Designing a minibinder for ribosomal protein uL24

The target is uL24, a protein of the large ribosomal subunit. Its sequence is: MSRIKTHVKAGDQVEVIAGNHRGKKGKVLSVDAKKNQVVVEGVRVMKKTVRRSEENPEGGILDKDGPIHLSNVKKVG

The site considered here consists mostly of loops, with a little helix and strand. Every structure and binding effect described below is computed, not measured.

The first baseline is a 78-residue minibinder with no reliably predicted position on the target: QPAIEQRLAQRLSPEEIEEFDDMVDTGGPYPVDSPRFQAMMRRRGGLSPEEKAELRRVLASPEIRQELLDVLERRARQ

A model of the two together, with the target as the first chain:
Amino acid sequence: MSRIKTHVKAGDQVEVIAGNHRGKKGKVLSVDAKKNQVVVEGVRVMKKTVRRSEENPEGGILDKDGPIHLSNVKKVG
Amino acid sequence: QPAIEQRLAQRLSPEEIEEFDDMVDTGGPYPVDSPRFQAMMRRRGGLSPEEKAELRRVLASPEIRQELLDVLERRARQ
């Protein structure tokens, strides 16, 4: 059984070529090949409401990097 | 008269704009063909056949799609 291949992997520098974040650049944090999604540092920063927990006793709204589609990025360099 | 892209953007709720933005970022090269987009269109229910046809044309054209995304991005910043 062959592996699913993607044109980028974690650690690659990429440029966003489509979608709401076109023109941004960043480092790939993770790739979900099954969903055809990639998380790129600093590209799609989303607000996330976090419930109070042991890690976040105050709760609140945090910034998290969200996924974008693999077709929206190209490897730089 | 306002462009069809502007008329469509004006009809979307803030929640629908966020969902559309998510579909644009995560839905691949043809988000209008996705089941997620089709479900959004069913929930709208109120788009005329003309409006639905125009939305498909807008989202199928890379140049026009990018113009609509730019409008939605500017609205989300306001």
């Amino acid at each position: 059984m062959s592996r699913i291949k993607t044109h980028v992997k974690a650690g690659d520098q990429v440029e966003v070529i489509a979608g709401n974040h076109r023109g941004k650049k960043g480092k790939v944090l993770s790739v979900d090949a099954k969903k055809n999604q990639v998380v790129v540092e600093g590209v799609r920063v989303m607000k996330k409401t976090v419930r109070r927990s042991e890690e976040n006793p105050e709760g609140g709204i945090l910034d998290k990097d969200g996924p974008i589609h693999l077709s929206n990025v190209k490897k730089v360099g | 008269q306002p462009a069809i892209e502007q008329r469509l953007a004006q009809r979307l709720s803030p929640e629908e704009i966020e969902e559309f933005d998510d579909m644009v970022d995560t839905g691949g090269p043809y988000p209008v063909d996705s089941p997620r987009f089709q479900a959004m269109m069913r929930r709208r229910g109120g788009l005329s056949p003309e409006e639905k046809a125009e939305l498909r044309r807008v989202l199928a054209s890379p140049e026009i799609r990018q113009e609509l995304l730019d409008v939605l991005e500017r609205r989300a910043r306001q």

Trial 1. Would D25Y be a step backward for this binder?

Result: Yes, predicted binding worsens. An acid in binder helix 2 becomes a bulky aromatic. Neither version docks convincingly, so contacts cannot explain the decline.

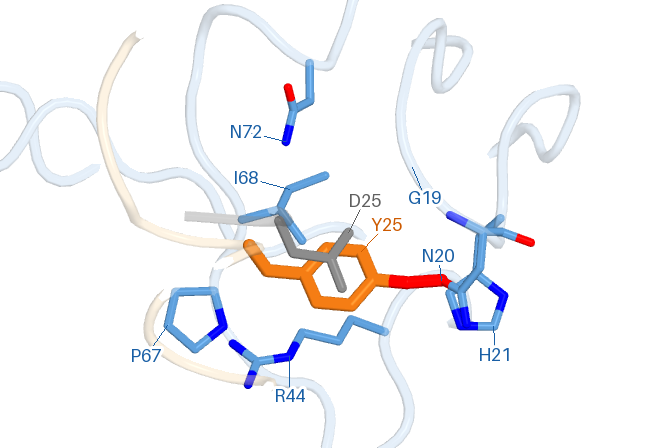
D25Y, with the old side chain gray, the new one orange, and target residues including Asn20, Arg44 and Asn72 blue. Dashes in these pictures mark polar contacts in a single prediction; the text goes by what most predictions agree on, which may be fewer bonds.

Trial 2. Suppose V24Q+P29T were introduced. What would happen to binding?

Result: It would probably weaken. Polar side chains replace a valine in binder helix 2 and a proline in the following loop, and the binder's placement stays uncertain.

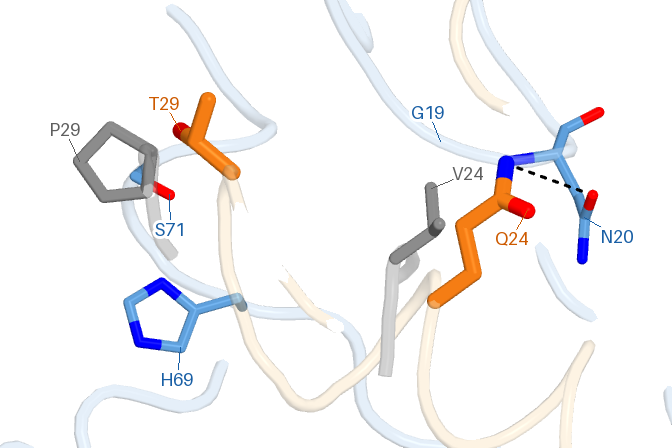
V24Q+P29T near target Gly19, Asn20, His69 and Ser71.

Trial 3. If G27M were adopted, would it be worth keeping?

Result: Yes, modelled binding improves. The binder now takes a definite position, although its Met27, in helix 2, only grazes target His69. Replacing flexible glycine may steady the helix. G27M joins the baseline.

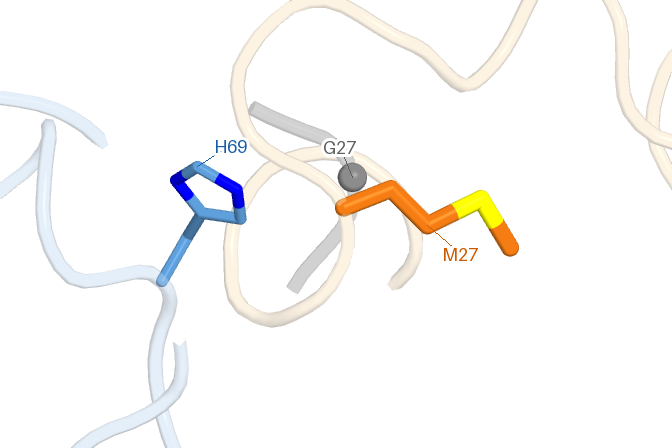
G27M beside target His69.

Trial 4. Is the D21Y+Q66E variant a stronger or weaker binder than the baseline?

Result: Weaker in the prediction, with no dependable docking. Binder Asp21 had brushed target Asn20, while binder Gln66, in helix 5, lay against target Ala18 and Arg22 and hydrogen-bonded to the Gly19 backbone. Glutamate lacks glutamine's hydrogen-bond donor, though tyrosine's bulk could also be responsible.

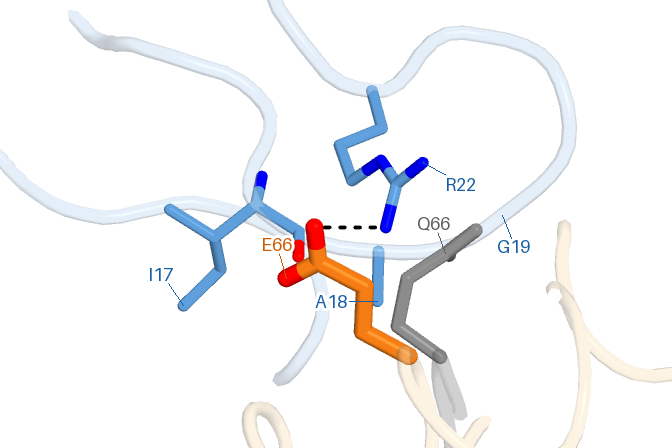
Q66E near target Ile17, Ala18, Gly19 and Arg22.

Trial 5. Gain, loss or no change from D22W+P62W?

Result: A large predicted loss. Binder Asp22 had formed a salt bridge with target Arg44, and binder Pro62, in helix 5, had rested on target Ile17. The variant has no clear placement, perhaps because one or both tryptophans are too large.

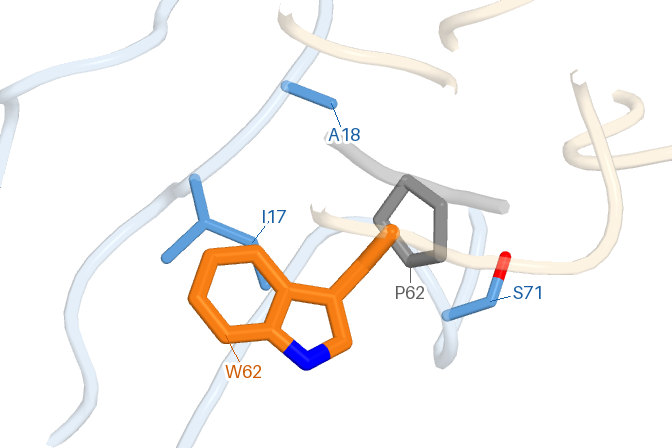
P62W near target Ile17, Ala18 and Ser71.

Trial 6. Does M27N give better affinity than the baseline has?

Result: No, predicted affinity is about equal. Asparagine skims target His69 just as methionine does, suggesting that a hydrophobic side chain is not essential here. The binder keeps Met27.

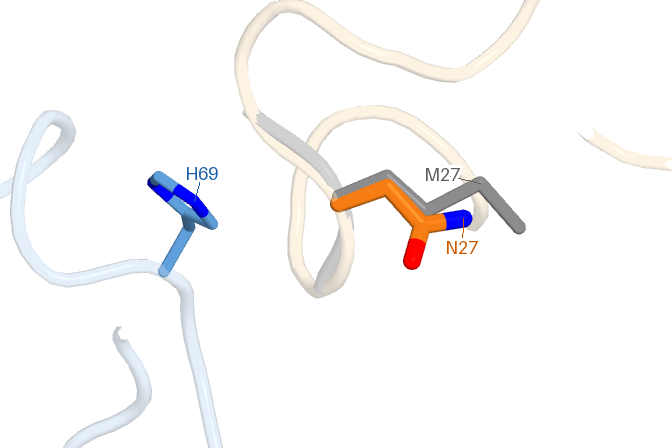
M27N beside target His69.

Trial 7. Would D22L+R65I be a step backward?

Result: Yes, computed binding worsens sharply, and docking becomes unreliable. Hydrophobic side chains can reproduce neither binder Asp22's salt bridge to target Arg44 nor the hydrogen bonds from binder Arg65, in helix 5, to target Ser71 and Asn72. Either loss could contribute.

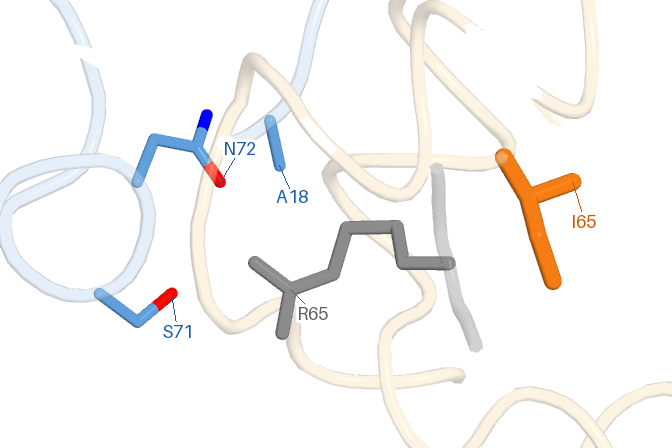
R65I, laid onto the baseline's pose, near target Ala18, Ser71 and Asn72.

Trial 8. Suppose V24H+P29Q were introduced. What would happen to binding?

Result: It would probably weaken greatly. The backbone of binder Val24 had hydrogen-bonded to target Asn72, and binder Pro29 had lightly touched target His69 and Ser71. No trustworthy arrangement remains, possibly because the mutations disturb helix 2 and its adjoining loop.

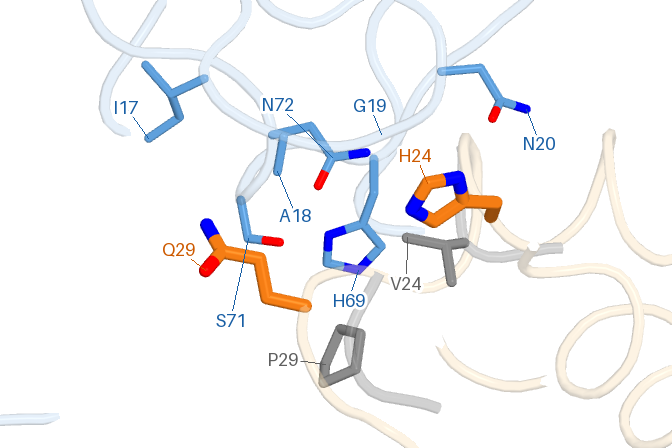
V24H+P29Q among target residues including Gly19, His69, Ser71 and Asn72.

Trial 9. If M27I+D70E were adopted, would it be worth keeping?

Result: No, predicted binding declines, and the binder's position becomes doubtful. Binder Met27 had grazed target His69, and binder Asp70, in helix 5, had formed a salt bridge with target Arg22. Glutamate keeps the charge but may reach too far, or beta-branched isoleucine may suit helix 2 poorly.

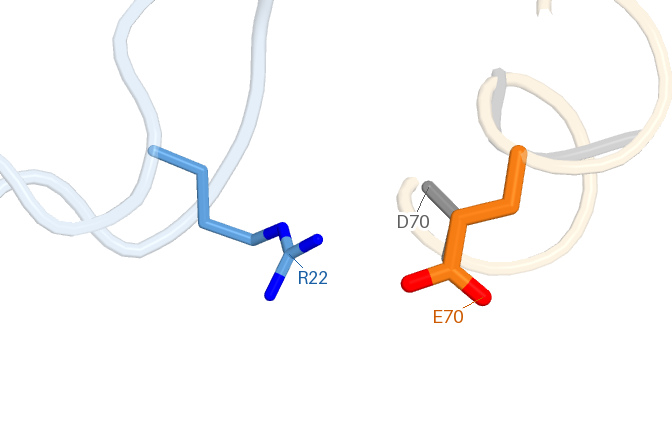
D70E, laid onto the baseline's pose, beside target Arg22.

Trial 10. Is the V24L variant a stronger or weaker binder than the baseline?

Result: Weaker, as modelled, and no longer convincingly docked. Binder Val24 bonds to target Asn72 through its backbone, which leucine shares, so the larger side chain may keep that backbone from settling close to the target.

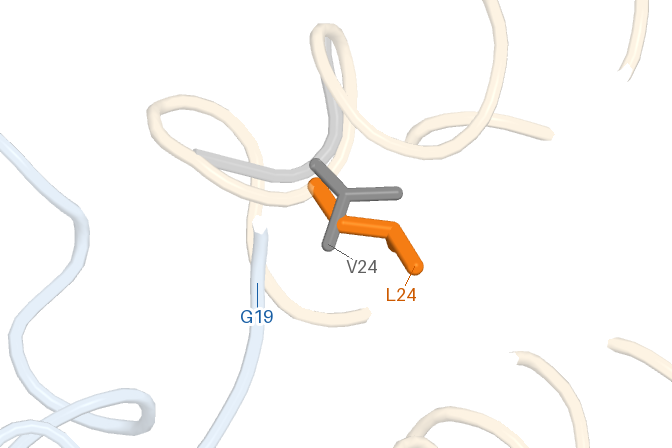
V24L beside target Gly19.

Trial 11. Gain, loss or no change from D25H+R65Q?

Result: A large computed loss, leaving no reliable placement. Binder Asp25 had nestled against target Asn20 and hydrogen-bonded to its backbone, while its own backbone bonded to target His69 and Asn72. Binder Arg65 had bonded to target Ser71 and Asn72. Either the histidine ring or the shorter glutamine could disrupt this network.

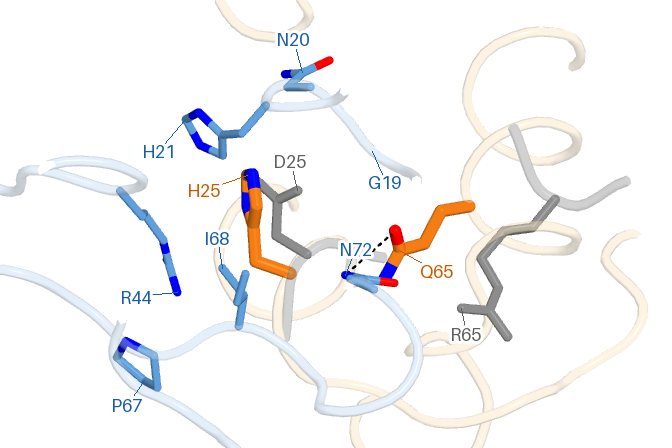
D25H+R65Q with target residues including Asn20, Arg44 and Asn72.

Trial 12. Does G28S+Q66Y give better affinity than the baseline has?

Result: No, predicted affinity is far poorer, and docking is uncertain. Gly28, in the binder's loop, had just reached target His69, Ser71 and Asn72, while binder Gln66 had fitted against target Ala18, Gly19 and Arg22. Both replacements add bulk where there may be little room.

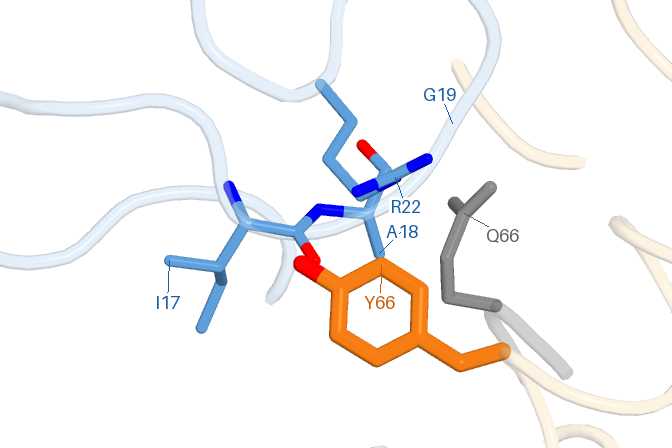
Q66Y, laid onto the baseline's pose, near target Ile17, Ala18, Gly19 and Arg22.

Trial 13. Would D21T+Y30S be a step backward?

Result: No, it is a large predicted step forward. Where binder Asp21 only brushed target Asn20, threonine sits against both Gly19 and Asn20. In the binder's loop, Ser30 gives up tyrosine's faint contact with target His69. Binder Asp22 trades its salt bridge with target Arg44 for a hydrogen bond to Asn20, and binder Arg65 now leans on target Ala18. A compact, neutral threonine plausibly fits this target loop better, but the two mutations' effects are not separated. Both join the baseline.

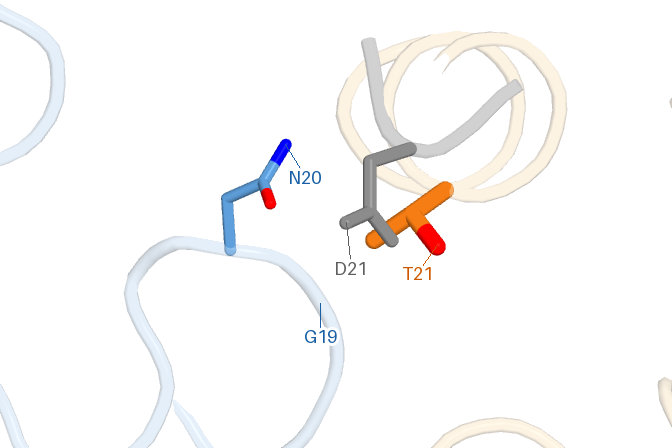
D21T beside target Gly19 and Asn20.

Trial 14. Suppose T21E+M27N were introduced. What would happen to binding?

Result: It is expected to weaken greatly. Binder Glu21 only glances off target Asn20, losing threonine's snug fit, and binder Arg65 leaves target Ala18. Binder Asn27 still skims target His69. Because M27N alone changed little earlier, the long, charged glutamate is the likelier cause.

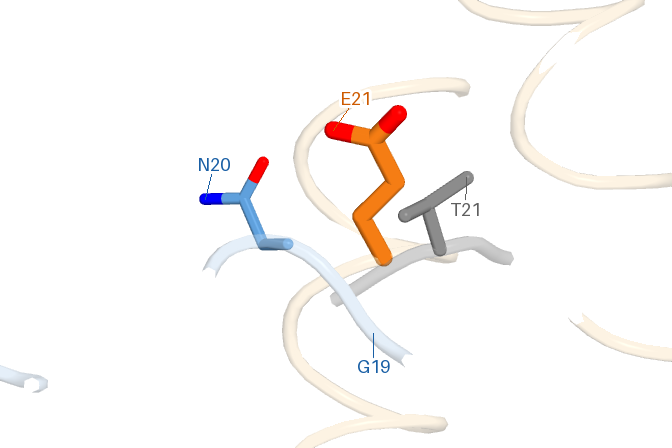
T21E beside target Gly19 and Asn20.

Trial 15. If P62A+I64T were adopted, would it be worth keeping?

Result: Yes, predicted binding improves. Binder Ala62 rests on target Ile17 as proline did, binder position 64 has no steady target contact before or after, and binder Arg65 stops leaning on target Ala18. These contacts do not explain the gain, although alanine may suit helix 5 better. Both mutations join the baseline.

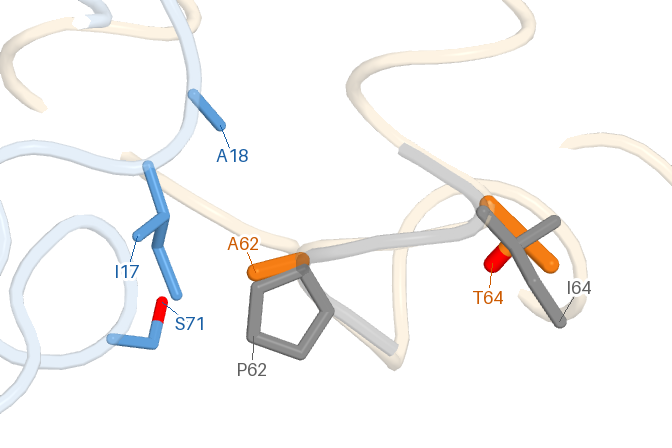
P62A+I64T with target Ile17, Ala18 and Ser71.

Trial 16. Gain, loss or no change from M27D+R65A?

Result: A large modelled loss. Binder Asp27 still grazes target His69, but alanine cannot make arginine's hydrogen bonds to target Ser71 and Asn72. Binder Thr21 and Pro29 lose their packing against target Gly19 and His69, respectively, and binder Asp22 switches from target Asn20 back to Arg44. Losing arginine is a plausible cause, though the added acid may contribute.

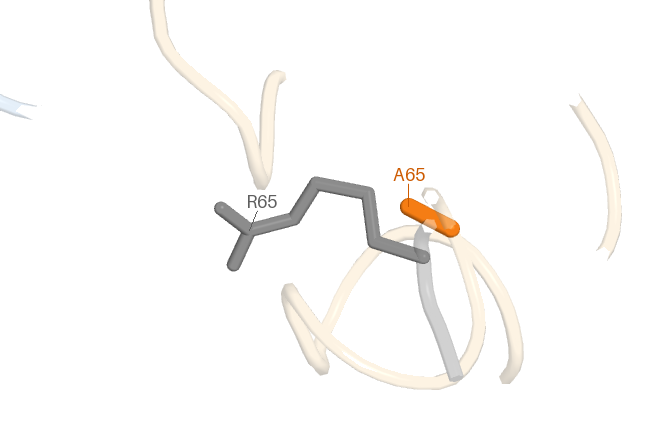
R65A, with the old binder laid onto the new pose and no target residue close enough to draw.

The best design comes from trial 15. It carries D21T+G27M+Y30S+P62A+I64T, has a confidently modelled interface, and is predicted to bind far better than the start. Its sequence is: QPAIEQRLAQRLSPEEIEEFTDMVDTMGPSPVDSPRFQAMMRRRGGLSPEEKAELRRVLASAETRQELLDVLERRARQ

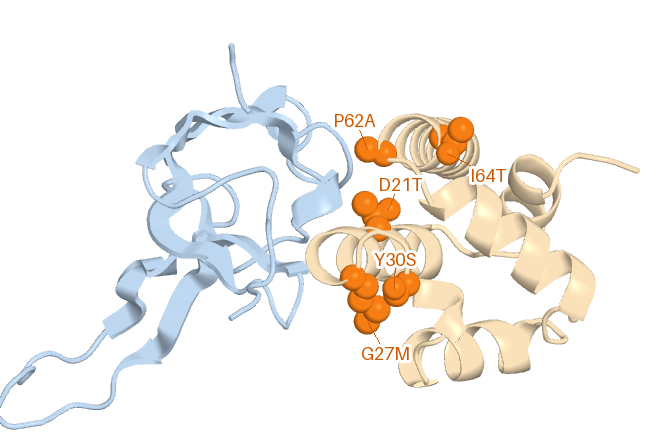
The final complex, with the target pale blue, the binder pale orange, and side chains that differ from the start as orange spheres.

The predictions favor a binder that meets uL24 with helices 2 and 5. On helix 2, they favor compact Thr21 against target Gly19 and Asn20, with Asp22 and Asp25 hydrogen-bonding to that same asparagine. The binder's backbone also carries the interface: Val24 and Asp25 bond to target Asn72, Asp25 to target His69, and Thr26 to target Gln37. Binder position 27 accepts methionine or asparagine in preference to glycine, and the loop's Pro29 rests against target His69.

On binder helix 5, they favor small Ala62 against target Ile17, the long hydrogen-bond donor Arg65 reaching target Ser71 and Asn72, and Gln66 lying against target Ala18 and Arg22 while bonding to the Gly19 backbone. They argue against leucine at binder position 24 and tyrosine at 25. Less directly, since the evidence comes from paired mutations, they also discourage an acid at 21, bulky aromatics at 21, 22, 62 or 66, and replacing Arg65.